# A minibinder for an endoribonuclease L-PSP-domain-containing protein

The target is an endoribonuclease L-PSP-domain-containing protein from leotiomyceta.

Target sequence: MTEQVWRATRPAAMAGDLNHRFTLLQGRSSSFSTTIPTRTGMESAFSPKGVKPIGPYSQAIKANGLVFVSGQIPAEISGKLIEGTIAEKTHKMCQNARAVLEAAGSSLEKVVKITVFFQNLDDFKEMNNIYAEYFPHKPARSSCEATRLPAGASIEMDIIALQ

Starting binder: QLPLPSESELSEETLRELHSGDNPELMRVRDAALAEQAAGGGLSDADIEARYIAAAWRIEQRRKEERRRQ

Computed backbone of the complex, before any changes:
Amino acid sequence: MTEQVWRATRPAAMAGDLNHRFTLLQGRSSSFSTTIPTRTGMESAFSPKGVKPIGPYSQAIKANGLVFVSGQIPAEISGKLIEGTIAEKTHKMCQNARAVLEAAGSSLEKVVKITVFFQNLDDFKEMNNIYAEYFPHKPARSSCEATRLPAGASIEMDIIALQ
Amino acid sequence: QLPLPSESELSEETLRELHSGDNPELMRVRDAALAEQAAGGGLSDADIEARYIAAAWRIEQRRKEERRRQ
């Protein structure tokens, strides 16, 4: 009884739905496969104003209506960290993020999530004073202290935005 | 006051390539400019950006010429 009810109810709905989806996917896939293959729904983004990646990653990836931005540090495009106060470093870090977001077709105003890493959380208030100028729309945020950051940076920011 | 190519002068396809980070020739131009800057060549970050955009423009012109010859 349970097995037959399962097969009669589930296979008919699931088989019809799966066969319909499979047929539609094959029809669309066949039509799309006559062109040069591309990664559907994933696209890298790069700004010449952004910090040069120093490893196997992109400045940003656009996917599923979102932009995923690599960790931003207060560096010149060469990767050399700037010297200065945490306030000055926060300005540079946010400007670097803006450049990458704009190259991705996004903007600071479209940022929805930020993670801020500090080498020393005592810097939080100074960072936060400048940060508020760049993110008045108050995206979701997490903050934590890390033993070391890439290149020896004092602060780093990880960002997700809308496209 | 010499006019340099800007992003607005590039085709949509070239702009997508410029903003993808996937073109090895463009990356080599940027890396060479960064090396010149590090060697004390007086290049600003804006100069490096301008060279990157100019390289994209030259690639576009070369591709147009190649297509015209076919």

All structures and binding effects here are computed, and none is a measurement.

## Contacts around target F46 and I77

The starting binder serves as the first reference. The first candidate makes the substitution Y52→V in helix 3, where the tyrosine rests against target F46 and P48. The predicted effect is negative. No reliable pose emerges, perhaps because valine cannot fill the space the ring leaves in this design.

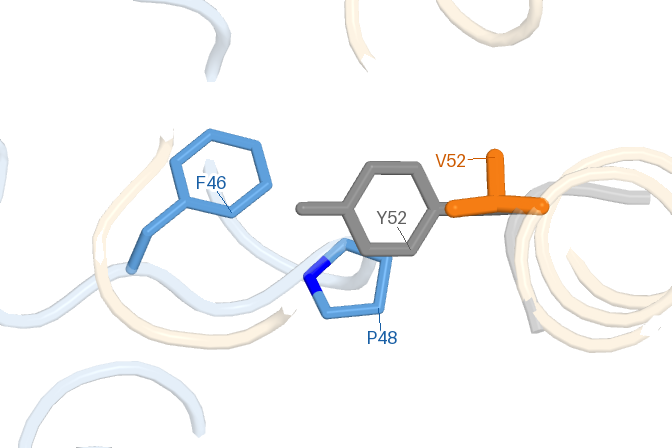
Y52→V is overlaid on the earlier pose near target F46 and P48, with the old side chain gray, the new one orange and target residues blue. Here and below, any dashes link polar atoms that lie close in one sampled model; the discussion ignores those that don't recur across predictions.

In helix 2, M27→F and L34→K replace a methionine touching target F46 and a leucine touching target I77 and S78. This candidate scores below the reference and cannot be placed with confidence. Lysine may be unwelcome near target K52, but either substitution could be responsible.

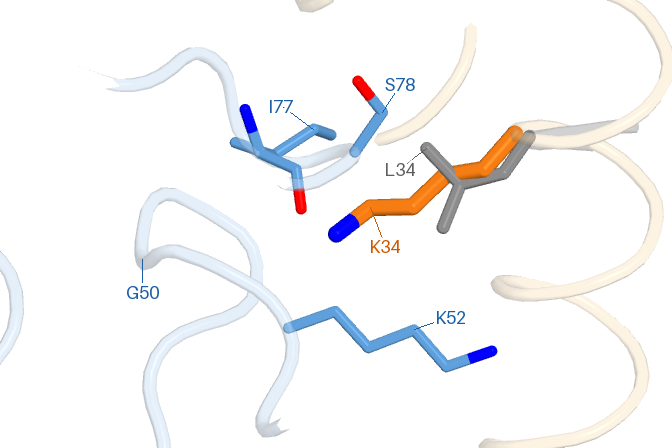
L34→K is overlaid on the earlier pose beside target G50, K52, I77 and S78.

D22→Q lengthens a binder loop residue that only grazes target S44. Predicted binding is essentially unchanged, and the reference stays. Glutamine does form a hydrogen bond with that serine, but such a bond may only replace one made with water.

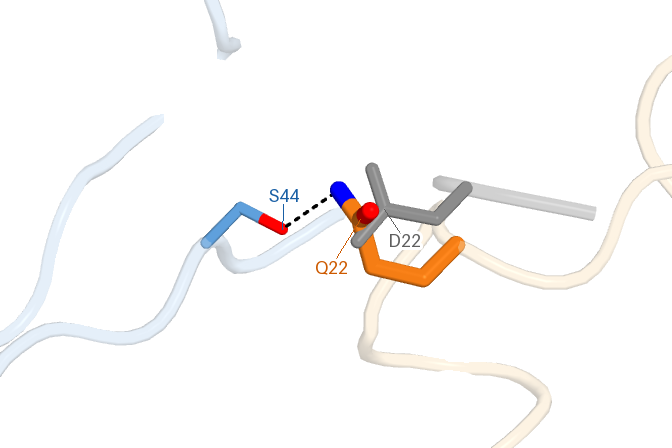
D22→Q is shown with target S44.

Next, H19→L accompanies L34→K. The helix 1 histidine touches target A103 and shares a backbone-to-backbone hydrogen bond with target F46, while the leucine meets target I77 and S78. The pair is predicted to weaken binding, and the pose is uncertain. Both lysine candidates fare poorly, which casts suspicion on that residue without isolating it.

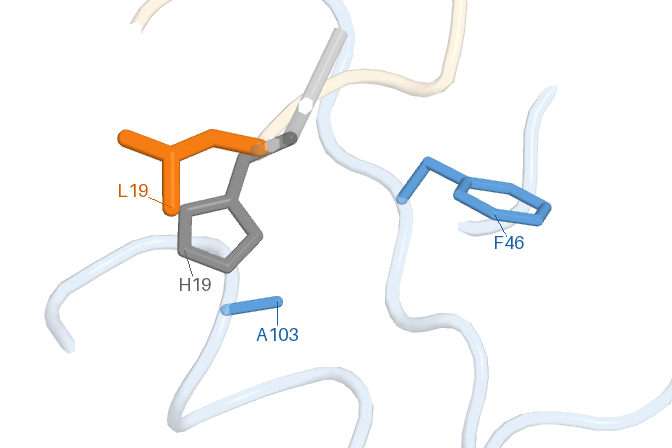
H19→L is overlaid on the earlier pose near target F46 and A103.

L34→V alone shortens the side chain facing target I77 and S78. It scores above the reference and takes its place. Valine keeps both contacts, and binder M27 now reaches target K52, suggesting that a compact nonpolar group lets helix 2 settle more snugly.

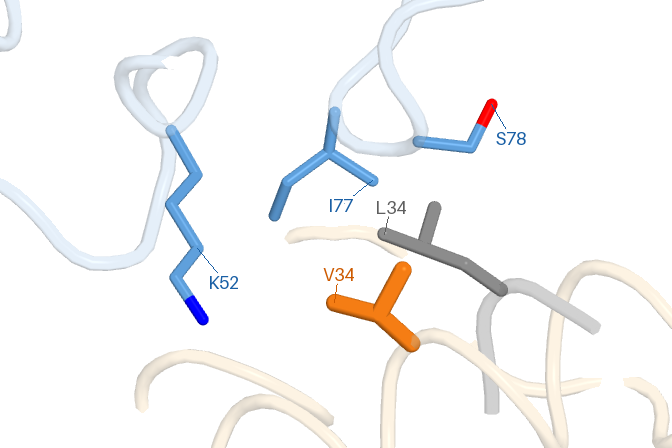
L34→V is shown with target K52, I77 and S78.

## Contacts around target P48 and S44

With binder V34 in place, Y52→V again removes the ring from target F46 and P48. The predicted effect is strongly negative, with no dependable pose. At this stage the binder appears to rely on the tyrosine's packing.

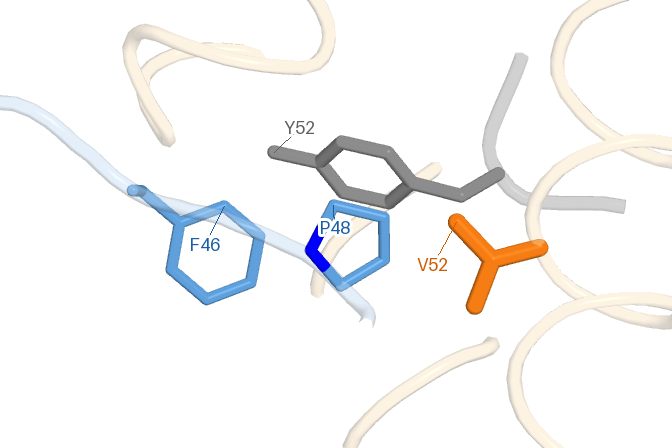
Y52→V is shown with target F46 and P48.

S6→T changes a loop residue with no lasting target contact, and R30→F changes a helix 2 arginine that lies against target F46 and P48 and hydrogen-bonds to the backbone of target P48, G50 and I77. Together they are predicted to strengthen binding, and both enter the reference.

Binder F30 gives up those hydrogen bonds but packs against target F46, P48, K52 and I77. Binder V34 trades target I77 for K52, binder M27 loses target K52, and binder D45 bonds to the backbone of target I77. An aromatic ring plausibly suits this largely nonpolar patch, although its effect is not separated from that of binder T6, which makes no steady contact.

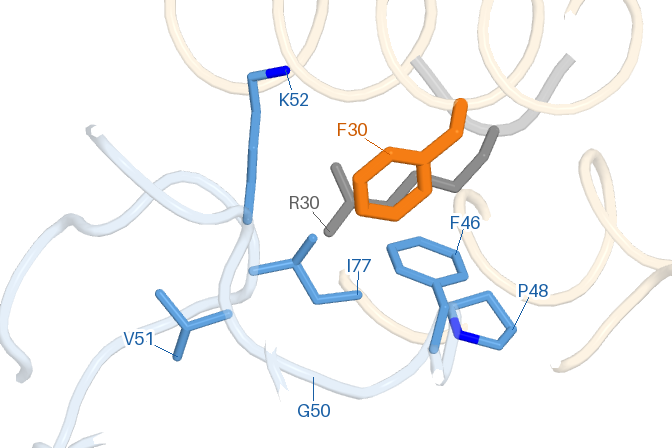
R30→F is shown with target F46, P48, G50, V51, K52 and I77.

E9→Q and D22→Q remove two acidic groups from binder loops, the first without a steady partner and the second just brushing target S44. The predicted effect is positive, making this the new reference. Binder Q22 hydrogen-bonds to target S44, while binder D45 loses its backbone bond to target I77. Since D22→Q was neutral earlier, the gain could reflect binder Q9, the reduced negative charge or the altered surroundings.

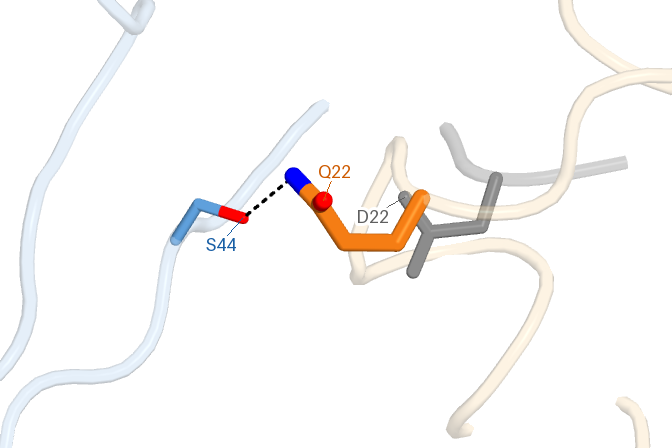
D22→Q is shown beside target S44.

## Helix 1 and the adjoining loop

E17→Q and L18→D alter neighbors in helix 1. The glutamate has no stable target contact, and the leucine only skims target F46. The candidate scores far below the reference. Binder Q17 remains free of steady contacts and binder D18 still skims target F46, while binder E49 leaves target P48 and binder D45 moves away from the like-charged target E76. These contacts explain little, though a charge beside a nonpolar surface may be costly.

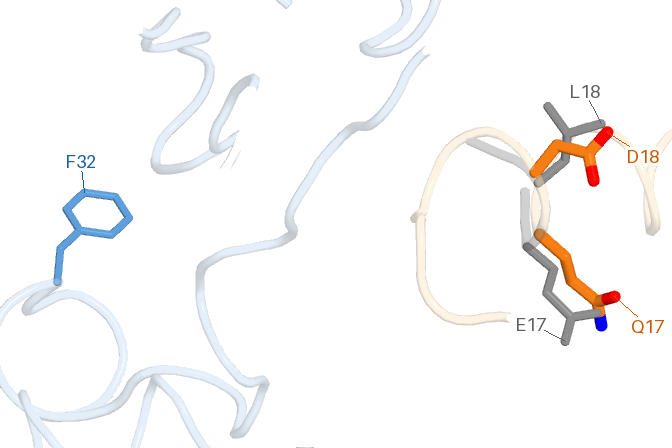
L18→D and E17→Q are shown with target F32.

S20→L replaces a serine joined to target S44 by a backbone hydrogen bond, and G21→V replaces a loop glycine that hardly meets target F46. They are predicted to weaken binding greatly. The pose shifts: binder V21 packs against target F46 and binder H19 and Q37 gain contacts, but binder positions 20 and 22 both lose their hydrogen bonds to target S44, and binder E49 loses target P48. The end of helix 1 may need small residues to keep its shape.

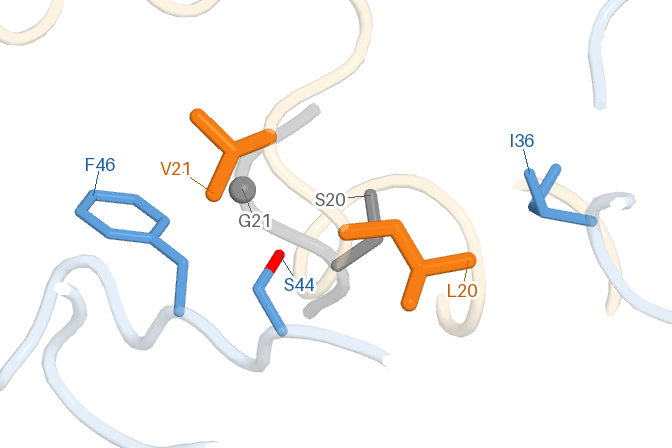
S20→L and G21→V are shown with target I36, S44 and F46, the old binder overlaid on the new pose.

## Where helices 1 and 3 meet the target

L43→V, at a loop position with no steady target contact, is now combined with Y52→V, which takes the ring away from target F46 and P48. This candidate scores above the reference, and both substitutions are carried forward.

Binder V52 touches only target P48, and binder V43 has no steady partner. Binder L18 now packs against target F46 and P48, binder Q37 gains target E76, and binder E49 loses target P48. The same valine was unfavorable twice, so context matters. Binder F30 and L18 may now cover the surface that once needed tyrosine, although L43→V could also contribute.

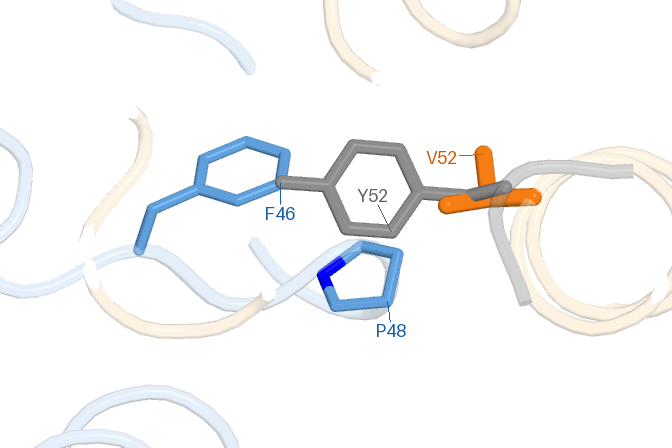
Y52→V is shown beside target F46 and P48.

E7→Q changes a loop glutamate in glancing contact with target K49, and L18→I reshapes the leucine lying on target F46 and P48. The predicted effect is negative. Binder Q7 has no steady contact, and binder I18 keeps only target P48. Isoleucine's branch near the backbone may shorten its reach, but a weaker attraction to the lysine could also count.

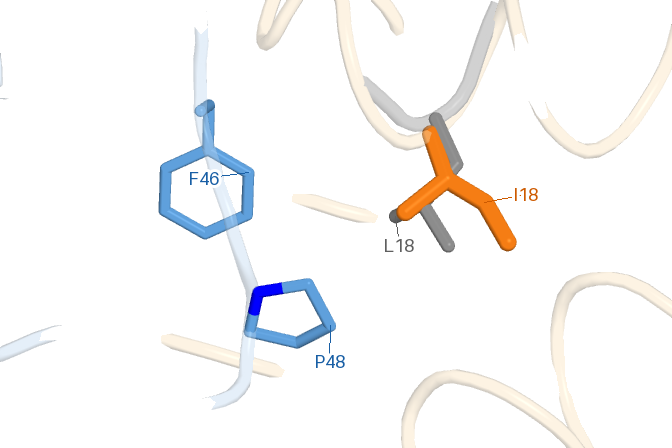
L18→I is shown with target F46 and P48.

## Contacts from target E76 to S78 and around K49

I48→D places an acid in helix 3 where isoleucine meets target I77. This single substitution is predicted to weaken binding sharply. Aspartate scarcely reaches the target isoleucine, and binder Q37 exchanges its packing against target E76 and a hydrogen bond to target S78 for a hydrogen bond to target E76. The likely cost is replacing a hydrophobic contact with a charge that prefers water.

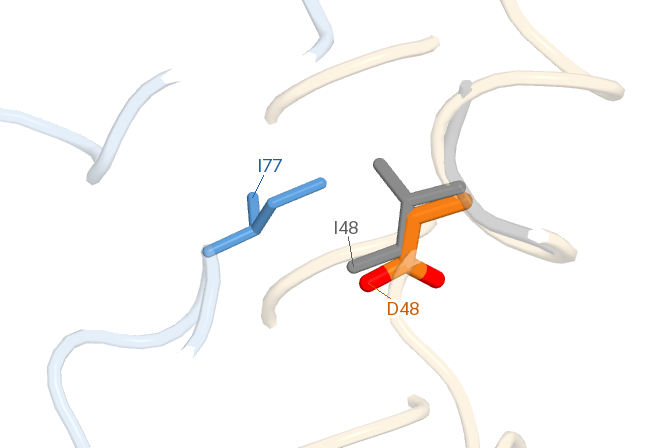
I48→D is shown with target I77, the old binder overlaid on the new pose.

L18→M and V34→Y change the leucine on target F46 and P48 and the valine on target K52 and S78. The result scores far below the reference and yields no trustworthy pose. Tyrosine may be too bulky here, though the more flexible methionine could share the blame.

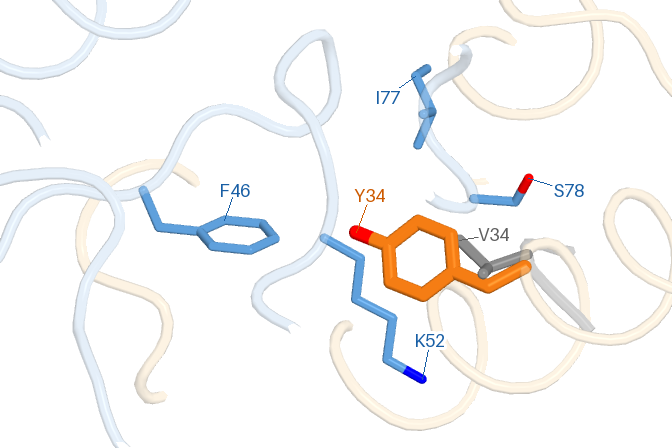
V34→Y is shown with target F46, K52, I77 and S78.

D45→L removes a helix 3 aspartate that, in the current reference, touches target E76 and I77, hydrogen-bonds to the I77 backbone and forms a salt bridge with target K92. The predicted effect is strongly negative, and the pose is unresolved. Leucine can make neither polar interaction, which probably accounts for the loss.

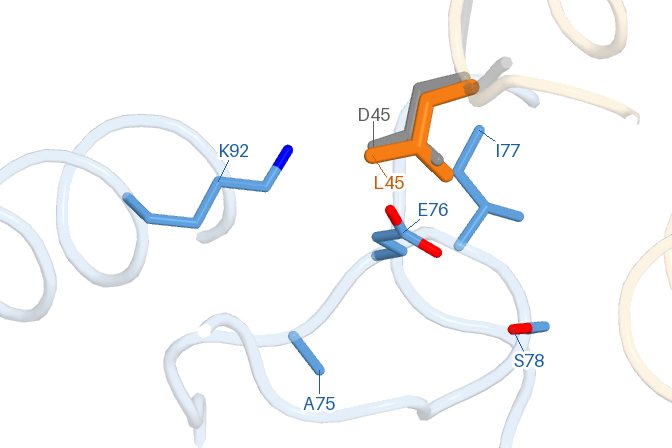
D45→L is overlaid on the earlier pose near target A75, E76, I77, S78 and K92.

L18→F and V34→L enlarge the residue on target F46 and P48 and the one on target K52 and S78. The candidate scores well below the reference, by a wide margin. Binder F18 retains only target P48. Binder L34 adds target I77 and binder H19 gains a bond to the target F46 backbone, but binder F30 loses target I77, and binder Q37 loses target E76 and its bond to the target S78 backbone. Crowding is plausible, in keeping with the earlier preference for valine over leucine.

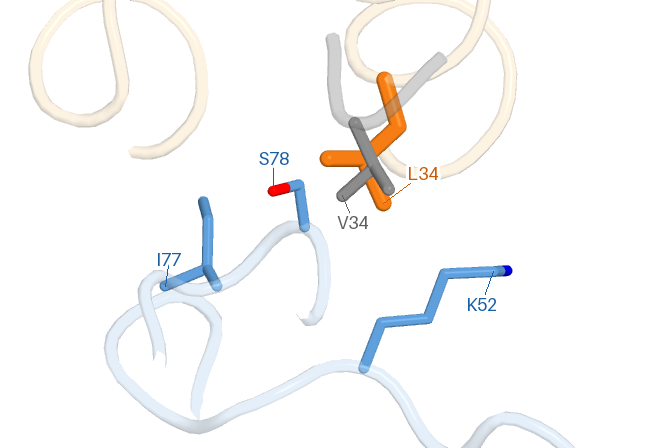
V34→L is shown with target K52, I77 and S78.

In helix 3, E49→G removes a glutamate that packs and forms a salt bridge with target K49, while V52→L enlarges the residue on target P48. The pair is predicted to weaken binding severely. Binder G49 has no steady contact, and binder L52 still meets target P48. Binder L18 loses target F46, and binder S20 loses its bond to target S44. The missing salt bridge, glycine's tendency to loosen helices and leucine's bulk could each contribute.

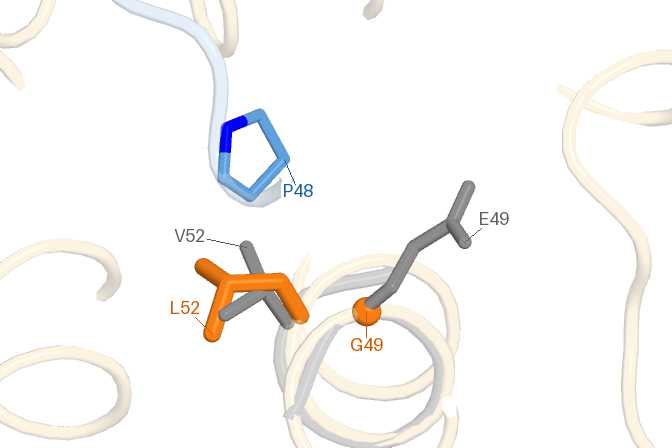
V52→L and E49→G are shown with target P48, the old binder overlaid on the new pose.

## The interface as a whole

The best design is the reference established by L43→V and Y52→V, which also carries S6→T, E9→Q, D22→Q, R30→F and L34→V. It scores far above the starting binder, and its interface is predicted with confidence.

Final binder: QLPLPTESQLSEETLRELHSGQNPELMRVFDAAVAEQAAGGGVSDADIEARVIAAAWRIEQRRKEERRRQ

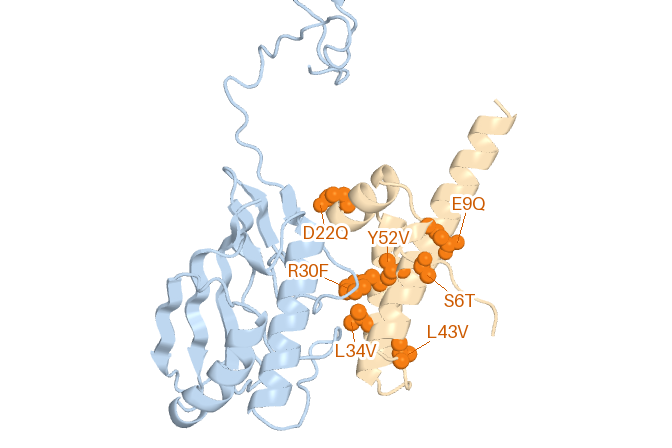
The final complex shows the target in pale blue, the binder in pale orange and side chains that differ from the start as orange spheres.

The predictions favor a close-fitting nonpolar cover over target F46, P48 and I77. On the binder, this means an aromatic F30, leucine at 18, M27, a hydrophobic I48 and a compact V34 against target K52 and S78. Valine at binder position 52 is favored only alongside the later substitutions.

Polar contacts surround that cover. Binder D45 pairs with target K92 and the I77 backbone, and has the clearest individual support. Binder E49 and D31 form salt bridges with target K49 and K52, while binder H19, S20, Q22 and Q37 hydrogen-bond with target F46, S44 and S78.

The predictions disfavor an acid at binder position 48 and loss of the acid at 45. Less certainly, because the substitutions came in pairs, they argue against bulk or positive charge at binder position 34, replacing binder L18 or E49, and enlarging binder S20 and G21.